The target is an ester cyclase from Ktedonobacteraceae.

Target sequence: MSVEENKVLVCRAVKAIWNRGDLSYVDGAYSSGYLHHDSNLPAVRTREDFKRWVAESRNAFPDVHVTTEDLIAEHDKVMCRLIVQGTYASPFGMLTSIPTTGKPITVSGVVIFRVVGGKIAEDWYHIDTLSIMQQLGLLPVVRIMSA

Starting minibinder sequence: SNYFLALSASQLAFIKFLARQVKKALKKAAKKKGIDSIDDIDEDEELKITIPVGPNGSIKLEVIVSKRQLRFMEKMIDYYDNQ

Predicted structure:
């Protein structure tokens, strides 16, 4: 497939999965041997792990919306710079420690996708998870001051 | 599942450093109040601390932090140390 076709494929997948919550889209658009990579989420590796993680994320942030800001492609790779927005609505996992709901988040990230035979075979997520925790009040905000 | 709480090695190192500084500051604040333990400090009372970093302390980090946030940082550290 062309690099332009790969960009379209990736953009459609991101919107279907994250913005519409169509997890069955993963079955058709991602290879059966798909591998997910995020050093912040070492337990999320397989296609089924990824589907579960998306579902849980959308439960915590039901209005999650991903905007693709940049799409750069070469050979079998597509790099996508993302803006992720959502409102914290439901306790989940360690987030059950948060005393208030209704907090908005906005975070940026980069994902590199490897596309083989018209399917996403592998990707690398780099999302600013620390910023999410700070915006939710779980971690303190650190301010840099000049001496 | 704690997907939003997974951290890189360098993020975890920073959280450990920060938790140590915050705990030290809370113990100092408790001592000033004549309290035997940080357990008696209100969970949501905010403490402002300044942490000098870099060459000769030339960079200052200002942190407004609560005991609730310290507990969360300690929970994260414990989780990763036991994985």
């Amino acid at each position: 497939m062309s690099v332009e076709e790969n960009k379209v494929l990736v953009c459609r997948a991101v919107k279907a999965i994250w913005n519409r919550g169509d997890l069955s889209y993963v079955d058709g658009a991602y290879s059966s041997g798909y591998l997910h990579h995020d050093s912040n989420l070492p337990a999320v590796r397989t296609r089924e792990d990824f589907k579960r993680w998306v579902a849980e994320s959308r439960n915590a942030f039901p209005d999650v919306h991903v905007t693709t800001e940049d799409l750069i492609a070469e050979h079998d790779k597509v790099m996508c710079r993302l803006i992720v927005q959502g409102t914290y609505a439901s306790p989940f996992g360690m987030l059950t420690s948060i005393p208030t709901t209704g907090k908005p988040i906005t975070v940026s990230g980069v994902v590199i996708f490897r596309v083989v035979g018209g399917k996403i075979a592998e990707d690398w997520y780099h999302i600013d998870t620390l910023s999410i925790m700070q915006q939710l009040g779980l971690l303190p905000v650190v301010r840099i001051m000049s001496a | 599942s704690n997907y939003f709480l997974a951290l890189s090695a360098s993020q975890l190192a920073f959280i450990k450093f920060l938790a140590r500084q915050v705990k030290k500051a809370l113990k100092k604040a408790a001592k000033k109040k004549g309290i035997d333990s940080i357990d008696d400090i209100d969970e949501d009372e905010e403490l402002k601390i300044t942490i000098p970093v870099g060459p000769n302390g030339s960079i200052k980090l200002e942190v407004i932090v609560s005991k609730r946030q310290l507990r969360f940082m300690e929970k994260m550290i414990d989780y990763y140390d036991n994985q």

All structures and binding effects here are model predictions, and experiments might show something different.

## Round 1: scattered sites

What happens when the starting binder, our template, receives Phe4→Asn, Phe14→Leu, Glu62→Ala and Met76→Phe? It is predicted to bind worse.

In the template, Phe4 in the N-terminal loop grazes target Leu41, and Phe14 in the first helix grazes target Val142. Glu62, on the second strand, forms a salt bridge with target Arg143, while Met76 in the second helix rests against target Met133. The variant has no reliable pose, so the cause stays open.

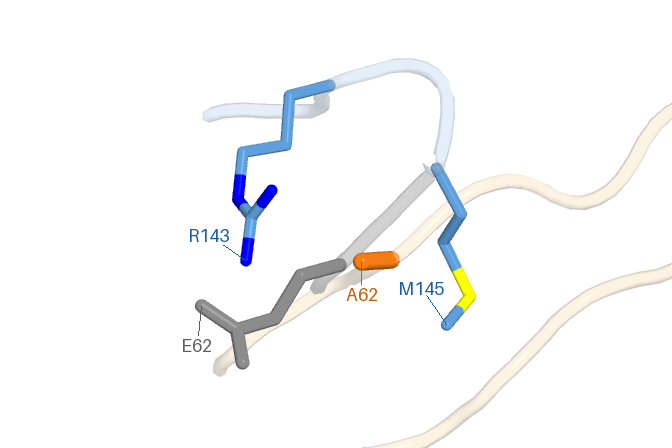
Glu62→Ala beside target Arg143 and Met145, with the old side chain gray, the new one orange and target residues blue. The close-ups each come from a single predicted structure, whose polar contacts are dashed; only those that persist from model to model count as bonds in the text.

## Round 2: the N-terminus

Does Ser1→Asn, at the binder's very tip, make a difference? Predicted binding is about the same.

Ser1 hydrogen-bonds to target Glu56, whereas asparagine finds no lasting partner. A bond at an exposed chain end competes with water and is probably worth little. The template stays.

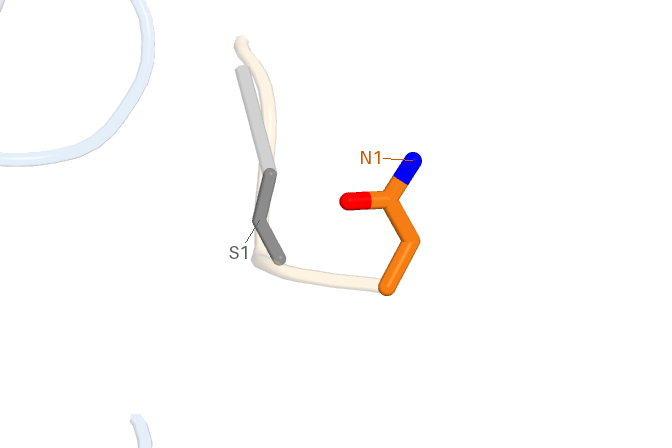
Ser1→Asn, with the old binder laid onto the new pose and no target residue close enough to draw.

## Round 3: strand and helix

How do Glu62→Ala and Met76→Phe fare by themselves? The variant is expected to bind about as well as the template, which is kept.

Ala62 gives up the salt bridge but retains its backbone pairing with target Arg143, and Phe76 meets target Met133 as methionine did. The salt bridge thus looks dispensable, shifting suspicion for round 1 toward binder positions 4 and 14.

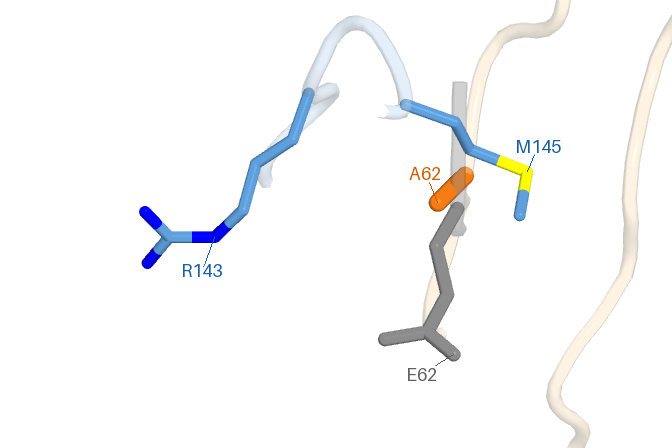
Glu62→Ala with target Arg143 and Met145.

## Round 4: the strand edge

What does Lys60→Leu do on the binder's second strand? It leaves predicted binding essentially unchanged, and is not carried forward.

Both residues pair their backbone with target Met145 and lie against Met145 and Ala147. Strand pairing needs no particular charge, and leucine can plausibly stand in for lysine's hydrocarbon stem.

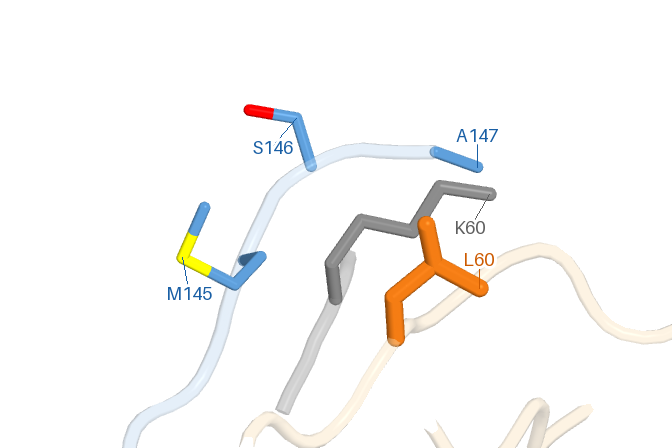
Lys60→Leu beside target Met145, Ser146 and Ala147.

## Round 5: the loop and both helices

What about Phe4→Gly, Phe14→Leu, Ile15→Arg and Met73→Leu together? This is expected to be a weaker binder, so the template stands.

Its placement is uncertain, leaving only the old contacts as a guide. The binder loses both rings that brushed the target, and Met73, which lay against target Leu139 and Pro140, is shortened. Ile15 had no persistent contact. Lost nonpolar surface is a possible, unproven cause.

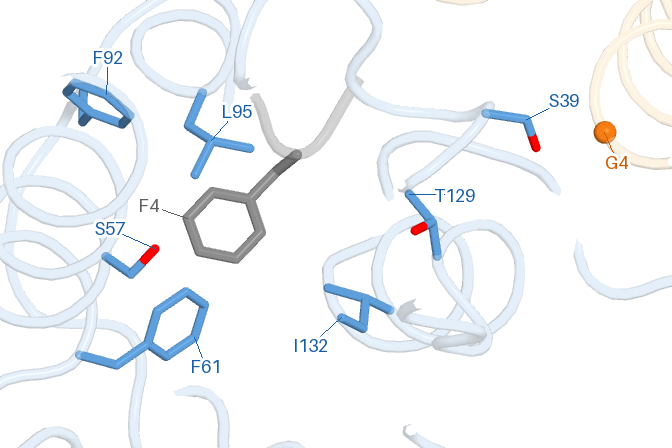
Phe4→Gly laid onto the earlier design's pose, amid target residues including Phe61, Phe92 and Leu95.

## Round 6: aromatics and a proline

Where do Phe4→Trp, Ser8→Pro, Phe14→Ser and Phe72→Leu take the binder? It is predicted to bind worse, and all are dropped.

In the template's second helix, Phe72 sits against a greasy patch of target Met94, Met133, Leu138 and Leu139, which leucine may fill less well. Proline also restricts the loop, and serine makes position 14 polar. With no dependable pose, these effects cannot be separated.

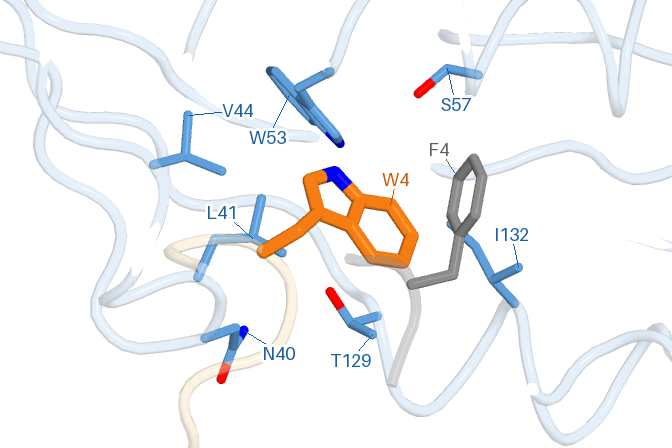
Phe4→Trp laid onto the earlier design's pose, near target residues including Leu41, Val44 and Trp53.

## Round 7: positions 63 and 69

How does the binder respond to Val63→Met on the second strand and Gln69→Ser on the second helix? The prediction is for far worse binding, and the template remains.

Val63 fits against target Pro140 and Val142, while Gln69 hydrogen-bonds to the backbone of target Gly137 and leans on Leu139 and Pro140. Serine may be too short to reach, or methionine too long to fit. The model cannot place the variant with any assurance.

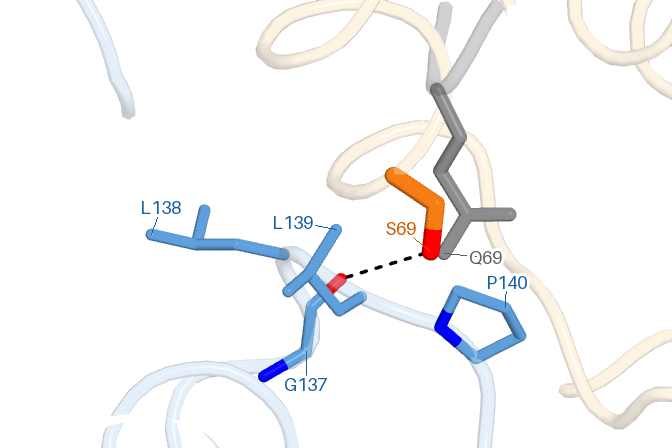
Gln69→Ser beside the target's Gly137 to Pro140 loop.

## Round 8: neighbours in the loop

What comes of Tyr3→Trp with Phe4→Trp? The pair is predicted to bind better and becomes the template.

Tyr3 touched target Val44 and Trp53 and hydrogen-bonded to Arg52; Trp3 instead meets target Leu41 and Trp53 and bonds to Ser57. Where Phe4 only skimmed target Leu41, Trp4 settles among target Leu95, Met133, Leu136 and Leu138. Burying a broad ring in that hydrophobic patch plausibly helps, although the substitutions share the credit and Trp4 did not rescue round 6.

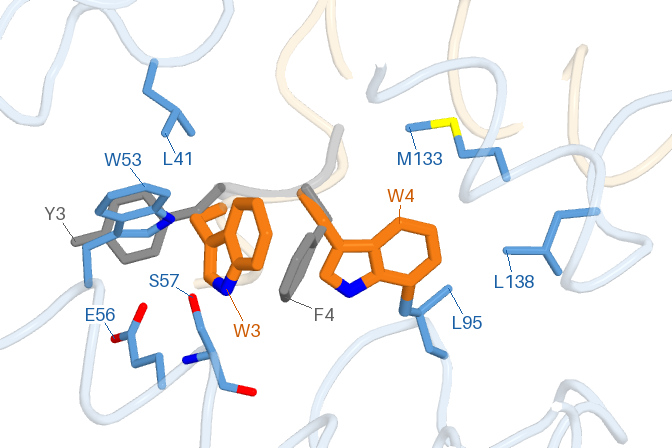
Tyr3→Trp and Phe4→Trp among target Leu41, Trp53, Ser57, Leu95, Met133 and Leu138.

## Round 9: rearranging charges

What follows from Leu5→Glu, Lys60→Arg, Arg68→His and Gln69→Lys? A much weaker binder is expected, so none is kept.

Binder Leu5 lay against target Met94 and Met133, Arg68 against target Pro99, and Gln69 bonded to the backbone of target Gly137 and Leu139. Charges at positions 5 and 69 would be costly to bury on such nonpolar surfaces, but without a trustworthy pose that is only an inference.

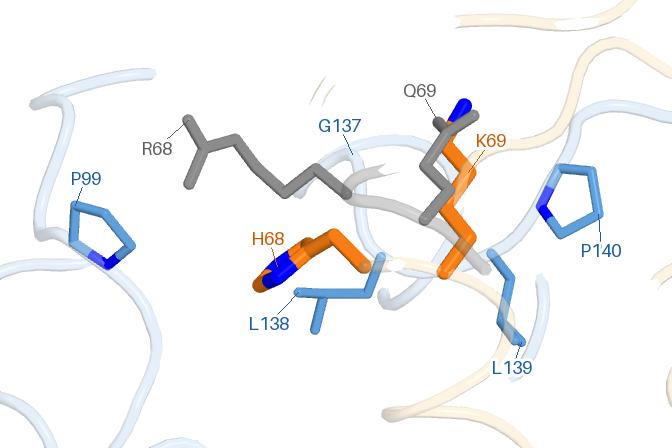
Gln69→Lys and Arg68→His near target Pro99 and Gly137 to Pro140.

## Round 10: glycines and a histidine

How does the binder take Ala6→Gly, Val65→Gly, Ser66→Thr and Gln69→His? Predicted binding improves, giving a new template.

Ala6 touched target Asn40 and Leu41; Gly6 instead makes a backbone hydrogen bond to target Thr129, perhaps helped by its flexibility. His69 keeps glutamine's bonds to target Gly137 and Leu139 and adds contact with Leu138, as suits a flat, polar ring. Gly65 largely lets go of target Pro140, and position 66 stays off the interface. No single substitution can claim the gain.

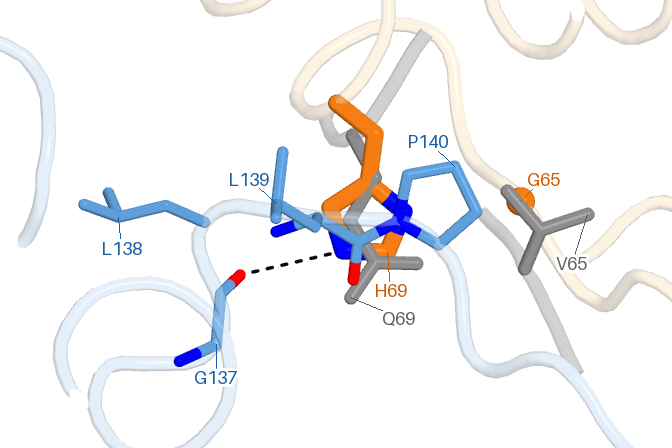
Gln69→His and Val65→Gly beside target Gly137 to Pro140.

## Round 11: the periphery

Do Ser1→Pro and Lys60→Trp shift anything? The variant is predicted to bind much as before, and the template holds.

Ser1, now against target Phe92, gives way to a proline that just brushes target Glu56. Trp60 preserves the backbone pairing with target Met145 and spreads over Ser146 and Ala147. Covering the target's chain end apparently earns little.

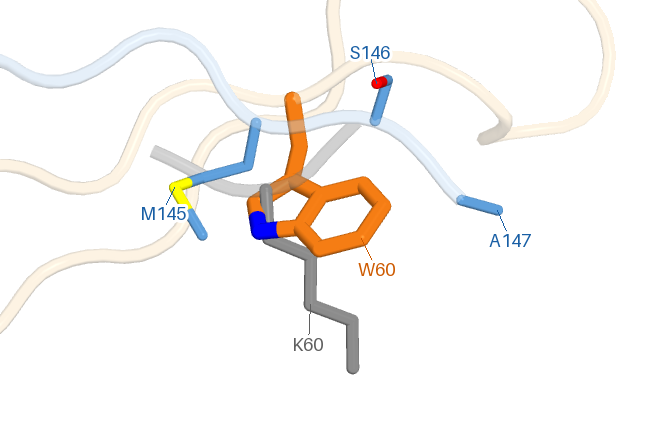
Lys60→Trp with target Met145, Ser146 and Ala147.

## Round 12: around the first helix

What is the effect of Ser8→Asn, Gln11→Asp, Ile15→Val and Arg20→Lys? This is expected to be a stronger binder, and it takes over as the template.

Asn8 keeps serine's backbone bond to target Asn40 and also touches Ser39. Asp11 meets target Leu130 as glutamine did, Val15 loosens the contact with target Leu139, and position 20 stays clear. Meanwhile binder Trp4 gains a backbone bond to target Trp53 and contact with Glu56 and Ala60. The benefit may therefore be indirect, through a reseated loop.

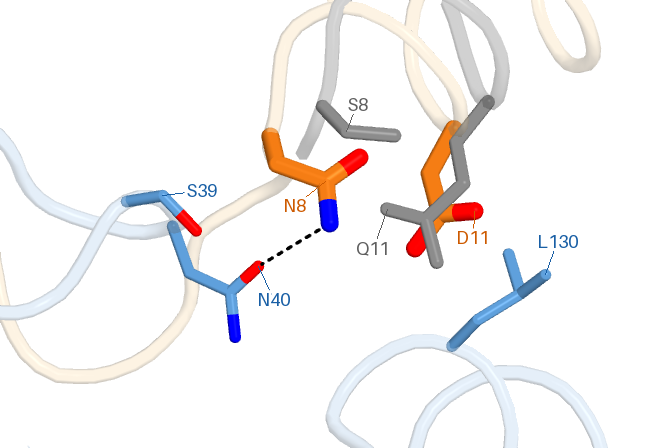
Ser8→Asn and Gln11→Asp with target Ser39, Asn40 and Leu130.

## Round 13: loop, strand and helix

What happens with Leu7→Ala, Glu62→Met, His69→Gln and Phe72→Met? The variant is predicted to bind far worse and is set aside.

Ala7 loses leucine's hold on target Leu130 and Met133 and its backbone pairing with Asn40. Met72 meets only target Ile98 and Leu138, abandoning Met94, Leu95, Met133 and Leu139. Gln69 still bonds to the target loop but covers less of it. Since round 3 tolerated losing Glu62's salt bridge, the thinner hydrophobic packing is the likelier cause.

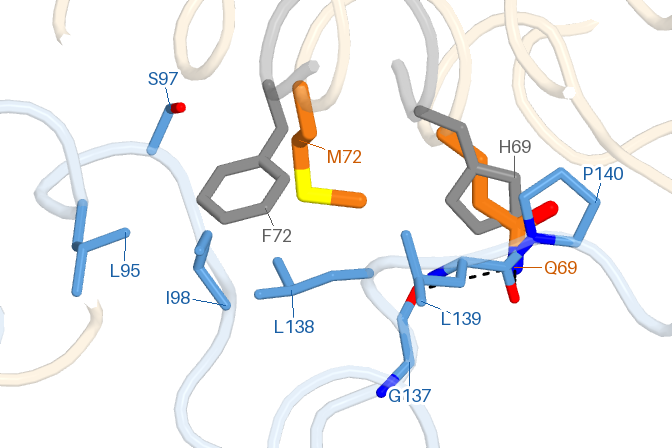
Phe72→Met and His69→Gln near target Leu95, Ile98 and Gly137 to Pro140.

## Round 14: polar replacements

And if the binder carries Asn2→Ser, Asn8→Ser, His69→Asn and Phe72→Arg? Predicted binding falls sharply, so the template is retained.

Arg72 hydrogen-bonds to the backbone of target Gly137 but leaves most of phenylalanine's hydrophobic patch. The short Asn69 loses its bond to Gly137 and touches only target Pro140. In the loop, Ser2 meets target Phe92 and Ser8 loses target Ser39. A new hydrogen bond seems poor compensation for so much lost packing.

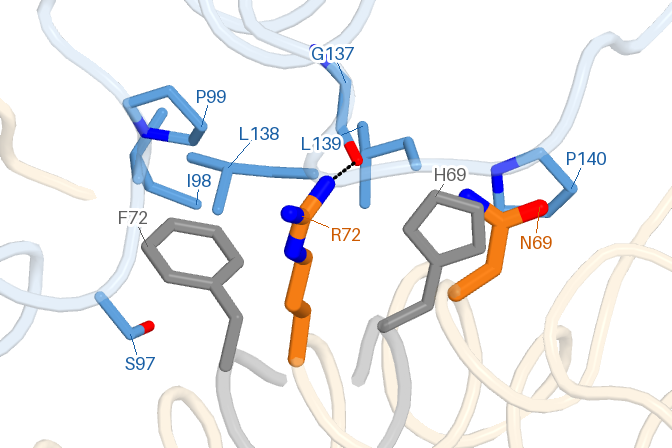
Phe72→Arg and His69→Asn near target Ile98 and Gly137 to Pro140.

## Round 15: position 76

What does Met76→Leu do alone in the second helix? It is predicted to make the binder better, and it enters the template.

Methionine touched target Met94 and Met133, while leucine touches only Met133. Elsewhere, binder Leu5 gains target Met94 and binder Val15 gains target Leu139. Leucine favors helices and has less flexibility to lose on binding, so it may let its neighbours settle. The credit is clear, though the contacts don't fully explain it.

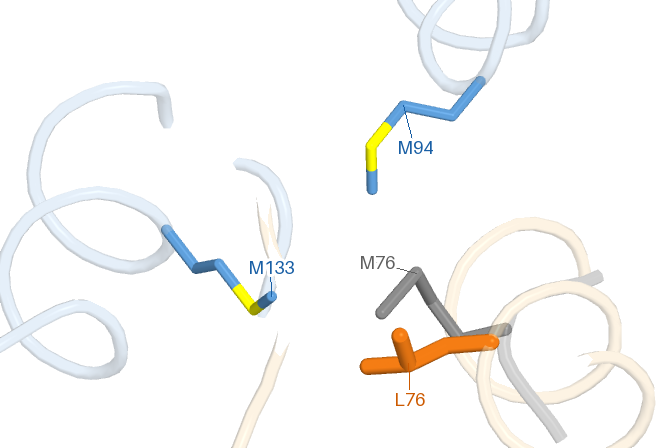
Met76→Leu beside target Met94 and Met133.

## Round 16: surface side chains

How do Asn8→Ser, Ile64→Glu, His69→Gln and Arg71→Lys compare? Together they are expected to give a weaker binder, and none is adopted.

Glu64, on the second strand, keeps the backbone pairing with target Val141 and adds a salt bridge to Arg143. Gln69 reproduces histidine's contacts, Ser8 loses target Ser39, and Lys71 drops a faint touch on target Ser97. These modest differences don't clearly account for the decline.

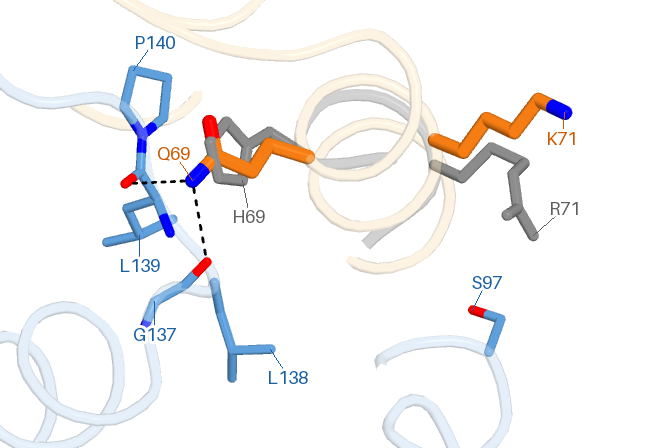
His69→Gln and Arg71→Lys near target Ser97 and Gly137 to Pro140.

## Round 17: aliphatics in the loop

What if Ile64→Glu and Arg71→Lys come with Trp3→Leu and Leu5→Ile? No real change in binding is predicted, so the template stays.

Leu3 trades target Met94 for Leu41, and Ile5 loses Met94 but holds target Thr129, Ile132 and Met133. Both positions seem to accept other hydrophobic residues. Glu64 again bridges to target Arg143 without evident benefit. Barring compensation, this points to Asn8→Ser or His69→Gln as round 16's problem.

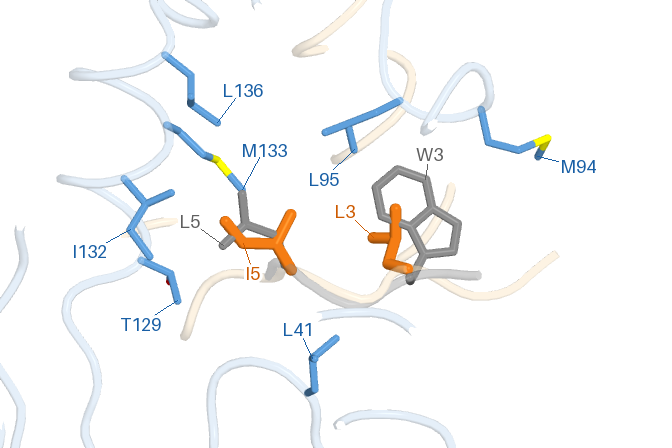
Leu5→Ile and Trp3→Leu near target Leu41, Met94, Thr129, Ile132 and Met133.

## Round 18: prolines in the loop

What do Trp3→Pro, Trp4→Pro, His69→Gln and Arg71→Lys bring? The design is predicted to bind far worse and is not kept.

Pro3 still meets target Met94, and Gln69 matches histidine's contacts. Pro4 keeps the backbone bond to target Trp53 and touches Phe92, but vacates tryptophan's site against target Glu56, Ser57, Ala60, Phe61, Met94 and Leu95. That emptied site probably explains much of the loss, though the prolines may also strain the loop.

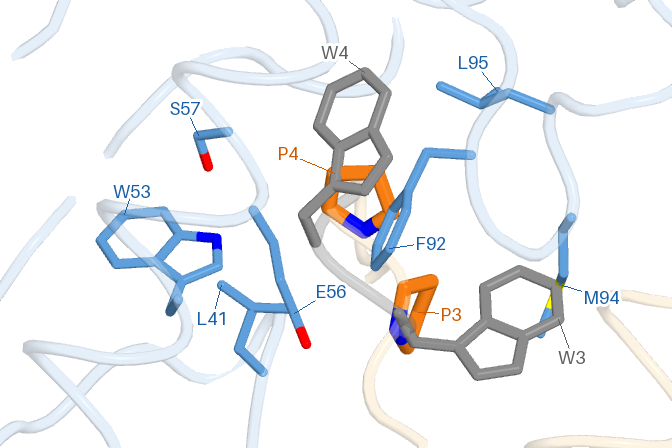
Trp4→Pro and Trp3→Pro among target residues including Trp53, Ser57, Phe92, Met94 and Leu95.

## What the target asks of a binder

The best design is the template from round 15, which carries the substitutions of rounds 8, 10, 12 and 15. It is predicted to bind far better than the starting design, with a confidently modelled interface.

Final sequence: SNWWLGLNASDLAFVKFLAKQVKKALKKAAKKKGIDSIDDIDEDEELKITIPVGPNGSIKLEVIGTKRHLRFMEKLIDYYDNQ

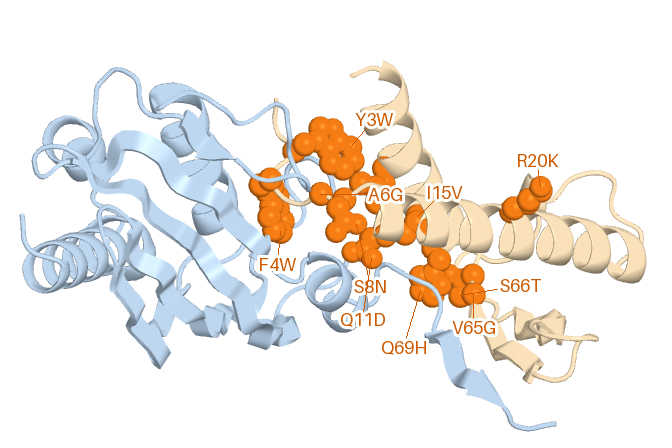
The final complex, with the target pale blue, the binder pale orange and side chains that differ from the start as orange spheres.

The predictions favor hydrophobic coverage, though most of the evidence comes from grouped substitutions. In the binder's loop, that means a large aromatic at position 4 against target Phe61, Met94 and Leu95, and aliphatic side chains at 5 and 7 around target Met133. Gly6 and Asn8 supply backbone bonds to target Thr129 and Asn40.

In the binder's second helix, they favor Phe72 across the target's methionines and leucines, Leu76 beside target Met133, and histidine at 69, which both bonds to and covers the target's Gly137 to Pro140 loop. Binder positions 60, 62 and 64 pair with target Met145, Arg143 and Val141 through the backbone and appear tolerant in their side chains.

The predictions argue against shrinking binder positions 4, 7, 69 or 72 and against charges at 5, 69 or 72. Salt bridges to target Arg143 and extra bulk at the interface's edge are expected to add little.